# Reviewing nanobody mutations against an Actinoplanes anti-sigma factor antagonist

The target is an anti-sigma factor antagonist from Actinoplanes, or possibly one domain of it. The site spans a strand near its N-terminus and the face of a neighboring helix. The binder is a 126-residue nanobody, numbered sequentially rather than by an antibody scheme.

Target sequence: MTTAPQWSAHVTEEGDTNTVALTGELDLLVADELTQLLITRLDRPGTVRVIADLTAVTFLDSAALGSLIVAYRHAQETGERFTLANPTRPVRRILDISGVYDILTDAA

Starting nanobody: QVQLVESGGGPVEAGGSLRLSCAASGRTSSILQMAWFRQAPGKEREFLSVLYLSSGRTSIADSVKGRFTMSRDPAKITVYLQMNGLKPEDTAVYYCAATSWLYSYNGYTTKDFDDWGQGTQVTVSS

Predicted complex (target, then binder):
């Protein structure tokens, strides 16, 4: 029996901006790989900004949120920008409740 | 616009070892996974191994587990397939593949990869 993936990611590079389109349910099982993916995008030579596109993210728990926060902190330390785009309503609520919506969507 | 070039194939005696290389060039910045497949005469391409470039984690097909290992050069977009204990049934064309997609499942097929090398022949004699 073929099992659909829990999550997937796709990277598009345009100039100095990397967009990581995330799909599916992001939780503890994927948190380590998600962190490594985002850090690797931030660490690519010539990258100024990484955008995590959450359009297709249907679920986000505290472990996966932790991965996003780690990427944000990494970008702060290296002088790059990391932002989220297009959170779905359930994901937006989690970001609001956790108090991180503004910093993850409005980072300068 | 990704070019993949395999090397390291050739004739080898049964029980021997070979190390295959695949170098990626061109627009490699978006590659998230690289993989090895093989195609024996008259058969479909068989998945052997995948490497997640962000984490360095690998997955190996059961048919070659314990004999084949995949690794990478951290300085370049280059992956390797170390093949030990080679058998005549390992005779095949070995292909390198790459994709800008990352999936969380363990059933890889040729449809999961965007770019392919030309292949390198491995011939195992008894």
């Amino acid at each position: 029996m073929t099992t659909a993936p829990q999550w997937s990611a796709h990277v598009t590079e345009e100039g100095d901006t990397n967009t990581v389109a995330l799909t599916g349910e992001l939780d503890l099982l994927v948190a380590d790989e998600l962190t490594q993916l985002l850090i690797t995008r931030l660490d690519r030579p010539g990258t100024v900004r990484v955008i995590a596109d959450l359009t297709a993210v249907t679920f986000l728990d505290s472990a996966a949120l932790g991965s996003l926060i780690v990427a944000y902190r990494h970008a702060q330390e290296t002088g790059e920008r990391f932002t989220l785009a297009n959170p779905t309503r359930p994901v937006r609520r989690i970001l609001d409740i956790s108090g991180v919506y503004d910093i993850l969507t409005d980072a300068a | 616009q990704v070019q993949l070039v395999e090397s390291g194939g050739g004739p080898v005696e049964a029980g021997g070892s070979l190390r295959l290389s695949c170098a990626a060039s061109g627009r490699t910045s978006s590659i998230l996974q690289m993989a090895w497949f093989r195609q024996a005469p008259g058969k479909e391409r068989e998945f052997l191994s995948v490497l997640y470039l962000s984490s360095g984690r690998t997955s190996i097909a059961d048919s070659v587990k314990g004999r084949f290992t995949m690794s990478r050069d951290p300085a370049k977009i280059t992956v390797y397939l170390q093949m030990n204990g080679l058998k005549p049934e390992d005779t095949a064309v070995y292909y390198c593949a790459a994709t800008s997609w990352l999936y969380s499942y363990n059933g890889y097929t040729t449809k999961d990869f965007d770019d392919w090398g030309q292949g390198t022949q491995v011939t195992v004699s008894s």

The target's strand runs from Trp7 to Glu13, and its helix presents Glu33, Gln36, Leu37, Thr40 and Arg41. Initially the nanobody's CDR3 lies along the strand, CDR2 meets the helix, and CDR1 touches both. All structures and outcomes here are computed and still await experimental testing.

## 1. Trp101→Ser

After Trp101→Ser in CDR3, the modelled interface is plausibly as stable as before. The indole packs against target His10, whereas serine hydrogen-bonds to it, which may compensate for the missing ring. Binder Ser30 gains a hydrogen bond to the backbone of target Glu13, while binder Ser55 loses its helix contacts. The starting design stays.

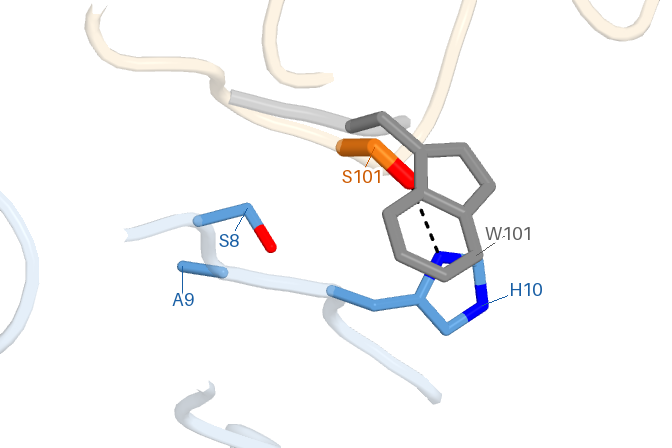
Trp101→Ser beside target Ser8, Ala9 and His10, with the old side chain gray, the new one orange and target residues blue. Only one of the repeated predictions is pictured each time, with dashes for its possible hydrogen bonds; the text goes by what most predictions agree on, which may be fewer bonds.

## 2. Trp101→Ala

Trp101→Ala is a predicted setback. The candidate has no reliable pose and is dropped. Alanine offers target His10 neither tryptophan's broad surface nor serine's hydroxyl, suggesting that this position needs some way to engage the histidine, though it need not be large.

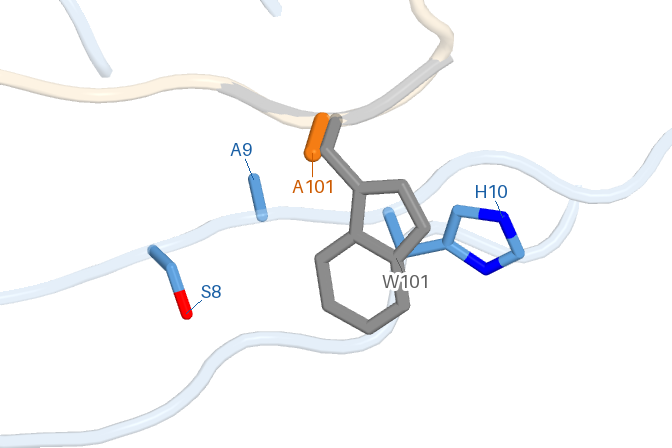
Trp101→Ala laid onto the earlier design's pose, near target Ser8, Ala9 and His10.

## 3. Ser30→Gly/Ser104→Gly

With Ser30→Gly/Ser104→Gly, the binder is expected to hold the target about as firmly. Ser30 in CDR1 only grazes the target, so little is lost there. In CDR3, Gly104 gives up serine's hydrogen bonding to the backbone of target Gln6 and Trp7 and its packing on Trp7. Its main-chain bond with Trp7 survives and may be what matters more. Neither mutation is kept.

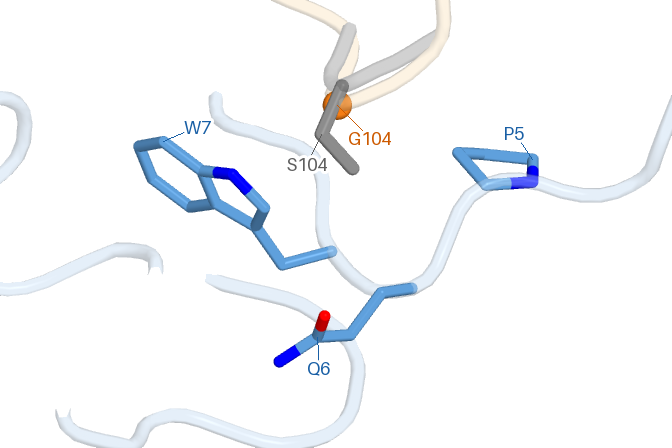
Ser104→Gly beside target Pro5, Gln6 and Trp7.

## 4. Ser100→Trp

The predicted interface after Ser100→Trp is plausibly less stable. Ser100 in CDR3 hydrogen-bonds to target His10, and with tryptophan no dependable pose emerges. The indole removes that hydroxyl and may be too bulky so close to the strand. Serine stays.

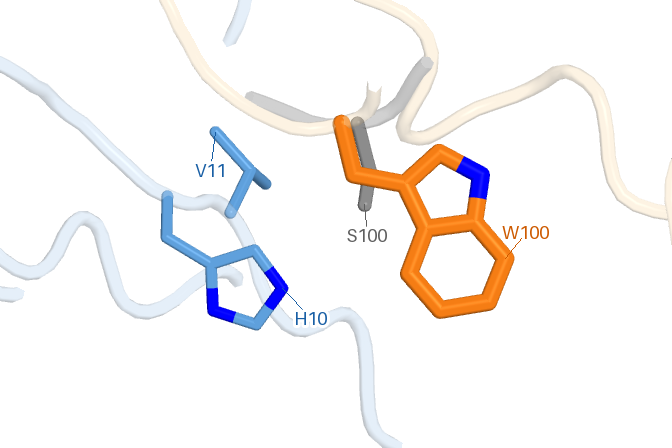
Ser100→Trp near target His10 and Val11.

## 5. Leu32→Gly/Ser104→Thr

Leu32→Gly/Ser104→Thr is a computed step backward, and the candidate's placement is uncertain. Leu32 in CDR1 bridges target Val11 and Leu37, a hydrophobic contact that glycine cannot supply. Threonine keeps a hydroxyl at binder position 104 but adds a branch beside the backbone pairing with target Trp7. Either change could be responsible, and both are discarded.

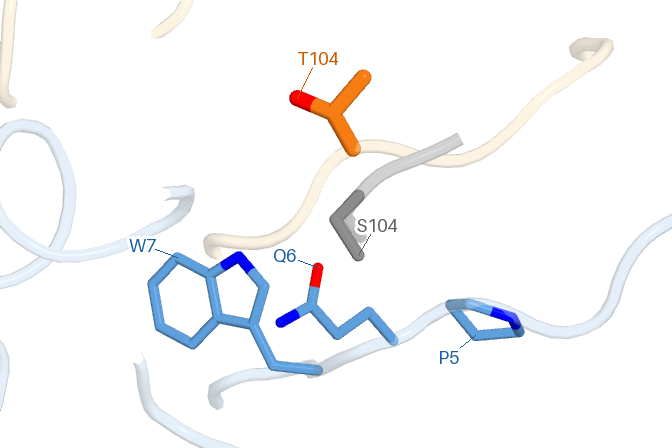
Ser104→Thr laid onto the earlier design's pose, near target Pro5, Gln6 and Trp7.

## 6. Tyr52→Phe/Tyr103→Ser

With Tyr52→Phe/Tyr103→Ser, the binder's predicted grip is about the same. Phe52 in CDR2 packs on target Glu33 as tyrosine does, so the hydroxyl seems dispensable. Ser103 in CDR3 keeps the contact with target Ser8 and also touches Pro5, suggesting that a ring is optional here. The starting design remains the best design so far.

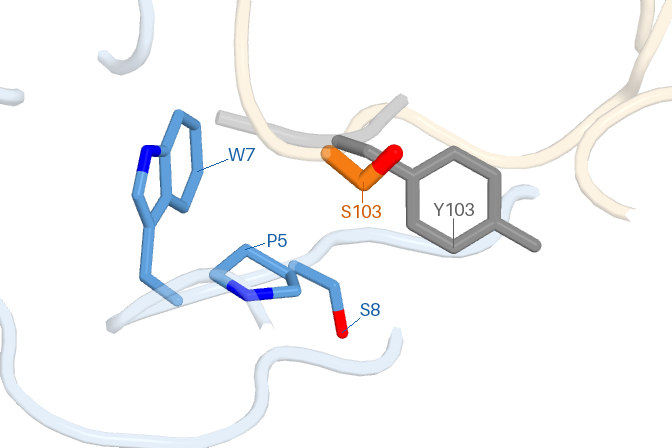
Tyr103→Ser beside target Pro5, Trp7 and Ser8.

## 7. Ser29→Lys/Ser55→Asn

After Ser29→Lys/Ser55→Asn, the computed interface is plausibly weaker, with no convincing pose. Ser29 in CDR1 hydrogen-bonds to target Glu13 and, through its backbone, to Arg41. Ser55 in CDR2 bonds to target Glu33 and packs on Gln36. Lysine might complement Glu13, but it also brings a long, positive side chain near the target's arginines. Its effect cannot be separated from asparagine's, and neither is retained.

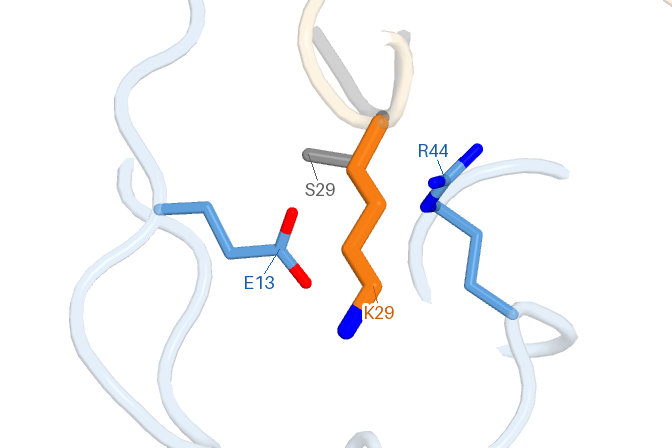
Ser29→Lys near target Glu13 and Arg44.

## 8. Ser29→Pro/Leu102→Phe

For Ser29→Pro/Leu102→Phe, the prediction is a setback. The candidate finds no trustworthy pose and is set aside. Proline removes the hydroxyl that bonds to target Glu13 and constrains the CDR1 backbone near Arg41. Phenylalanine enlarges a CDR3 residue that packs on target Trp7 and Glu33 and pairs with the backbone of Ala9. This candidate alone cannot show which change does the harm.

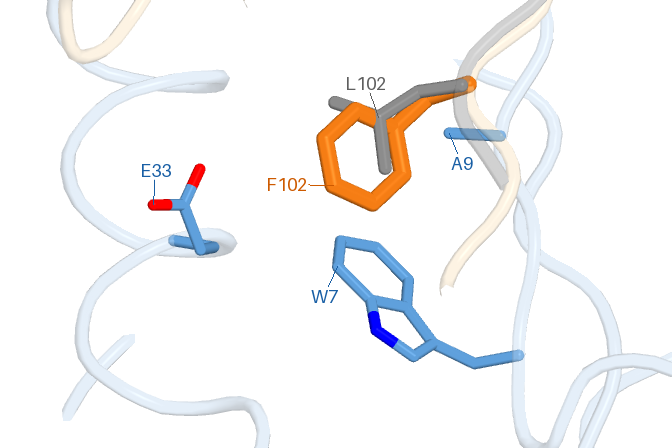
Leu102→Phe near target Trp7, Ala9 and Glu33.

## 9. Ser55→Pro

With Ser55→Pro, the modelled binder holds on about as firmly. Proline makes no lasting target contact, giving up serine's interactions with target Glu33 and Gln36. Gains elsewhere may offset this: binder Arg27 forms a salt bridge with target Glu14, Ser30 bonds to the backbone of target Glu13, and Trp101 packs on target Ser8. The mutation is not carried forward.

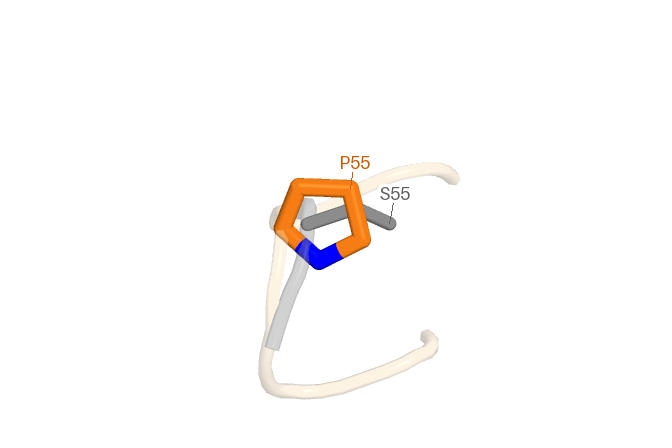
Ser55→Pro with the old binder laid onto the new pose and no target residue close enough to draw.

## 10. Leu32→Asn/Ser100→Asp

The interface predicted for Leu32→Asn/Ser100→Asp is plausibly less stable, and no pose is well supported. Asparagine puts a polar amide where leucine meets target Val11 and Leu37. Aspartate replaces the hydroxyl bonded to target His10 with a charge that could be costly to bury. Both are reasonable suspects, and both are dropped.

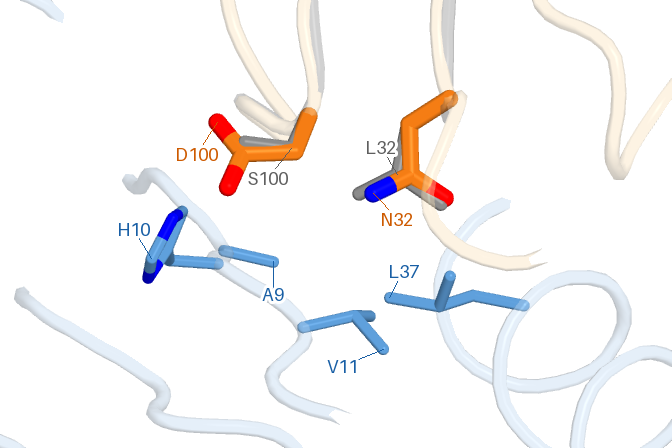
Leu32→Asn/Ser100→Asp laid onto the earlier design's pose, near target Ala9, His10, Val11 and Leu37.

## 11. Ser104→Ala

Ser104→Ala is predicted to be a roughly neutral change. Alanine loses the side-chain hydrogen bonding to the backbone of target Gln6 and Trp7, but retains the main-chain pairing and packing with Trp7. Together with the glycine result, this suggests that the hydroxyl contributes little. The starting design still stands.

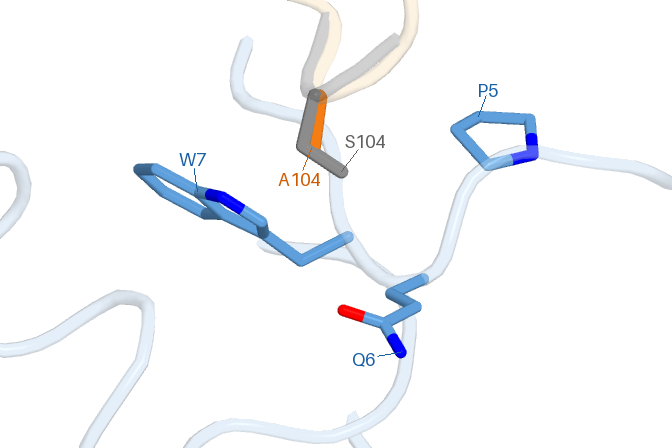
Ser104→Ala beside target Pro5, Gln6 and Trp7.

## 12. Ser54→His

With Ser54→His, the binder is predicted to hold the target more firmly. Serine at this CDR2 position packs on target Gln36 and Leu37. Histidine keeps these contacts, extends the packing to Glu33 and Thr40, and hydrogen-bonds to Glu33. A polar ring seems well suited to a helix face that mixes charged, polar and hydrophobic groups, even though binder Ser55 loses its contacts with Glu33 and Gln36. This becomes the best design so far.

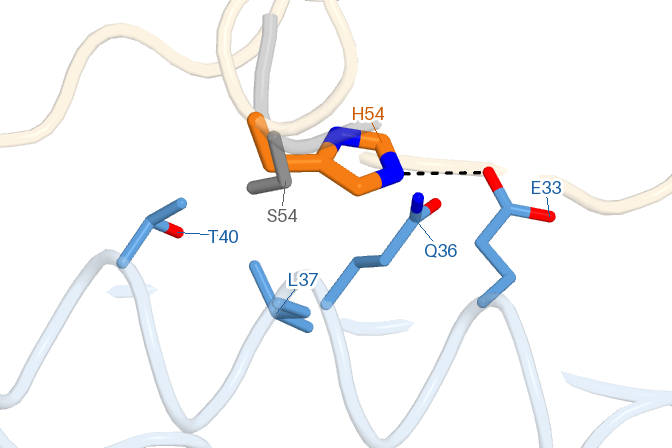
Ser54→His against target Glu33, Gln36, Leu37 and Thr40.

## 13. Ser30→Val

After Ser30→Val, the modelled interface is plausibly more stable. In the His54 design, binder Ser30 packs on target Val11, and valine extends that packing to Thr12. Binder Arg27 also gains a hydrogen bond to the backbone of target Glu13. The branched, nonpolar side chain probably covers this stretch of strand better. Val30 is carried forward with His54.

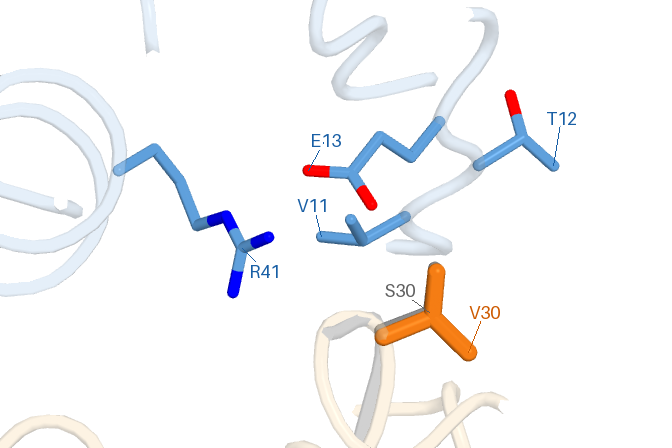
Ser30→Val beside target Val11, Thr12, Glu13 and Arg41.

## 14. Ser29→His

Ser29→His comes out as a predicted setback. Histidine preserves the hydrogen bond to target Glu13 and the backbone bond to Arg41, and adds packing on Glu13 and Arg44. These contacts do not explain the decline, a reminder that touching more of the target need not help. Ser29 stays.

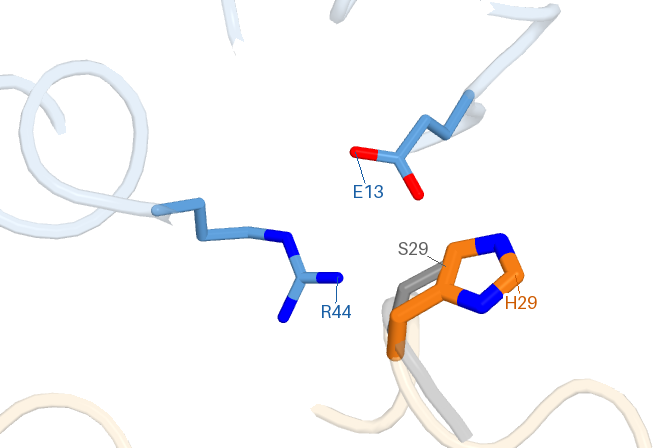
Ser29→His beside target Glu13 and Arg44.

## 15. Leu102→Phe/Ser104→Gln

With Leu102→Phe/Ser104→Gln, the binder's computed hold is firmer. Phe102 keeps leucine's packing on target Trp7 and Glu33 and its backbone bond with Ala9. It also reaches target Leu37, which binder Leu32 no longer contacts. Gln104 loses serine's interactions with target Gln6 and Trp7, including the main-chain pairing, and only brushes Pro5 and Glu33.

The ring may fill the space between strand and helix better, but neither mutation is tested alone. The result does make Pro29 the likelier problem in candidate 8, although the background differs. Both mutations join the best design so far.

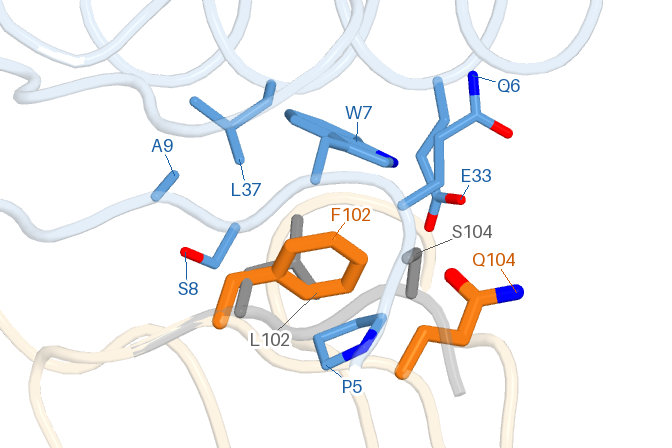
Leu102→Phe/Ser104→Gln among target Pro5, Gln6, Trp7, Ser8, Ala9, Glu33 and Leu37.

## 16. Ile31→Glu

After Ile31→Glu, the predicted interface is plausibly far less stable, with no credible pose. Ile31 in CDR1 makes only glancing contact with target Arg41, so lost contacts hardly account for so large a drop. Glutamate might seem a natural partner for that arginine, but the isoleucine may support the loop's shape in a way a charged residue cannot. Ile31 is retained.

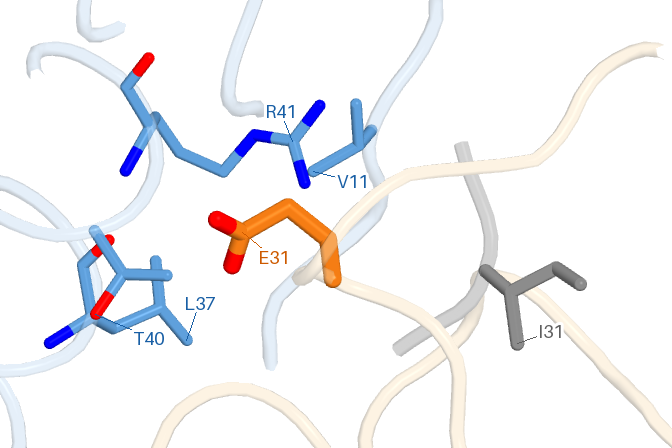
Ile31→Glu laid onto the earlier design's pose, near target Val11, Leu37, Thr40 and Arg41.

## The best design overall

Candidate 15 is the best overall, carrying Ser30→Val/Ser54→His/Leu102→Phe/Ser104→Gln. It is predicted to be far better than the start, and its interface is modelled with confidence.

Final nanobody: QVQLVESGGGPVEAGGSLRLSCAASGRTSVILQMAWFRQAPGKEREFLSVLYLHSGRTSIADSVKGRFTMSRDPAKITVYLQMNGLKPEDTAVYYCAATSWFYQYNGYTTKDFDDWGQGTQVTVSS

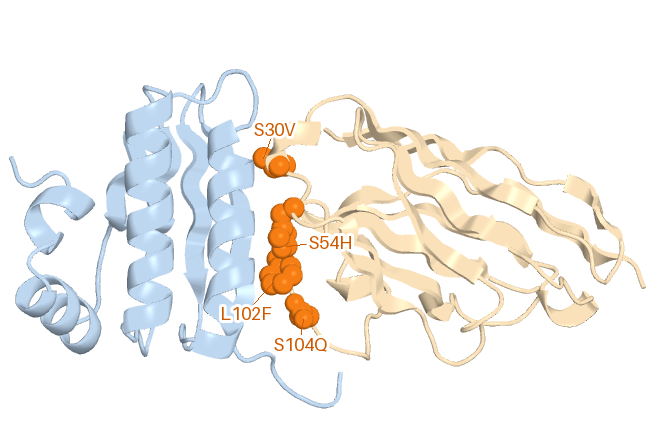
The final complex, with the target pale blue, the binder pale orange and side chains that differ from the start as orange spheres.

## What this target wants from a binder

Along the target's strand, the predictions favor a CDR3 that pairs backbone to backbone, through binder Ser100 with target Val11 and binder Phe102 with target Ala9. Target His10 is best served by a small hydroxyl at binder position 100 and either a ring or a hydroxyl at 101. Position 102 suits a large hydrophobic side chain spanning target Trp7 and Leu37, though phenylalanine's gain is shared with Gln104. Binder Tyr103 and Tyr105 rest on target Pro5, while positions 52, 55, 103 and 104 appear fairly tolerant.

On the helix, the predictions favor a hydrogen-bonding ring such as histidine at binder position 54, alongside binder Arg57's salt bridge with target Glu33. In CDR1, they favor a small serine at 29 facing target Glu13, nonpolar Val30 and Leu32 against target Val11, and isoleucine at 31.

They argue most strongly against glutamate at binder position 31, and also against histidine at 29, tryptophan at 100 and alanine at 101. Lysine or proline at 29, glycine or asparagine at 32, and aspartate at 100 deserve caution too, although each fares poorly only in combination with another mutation.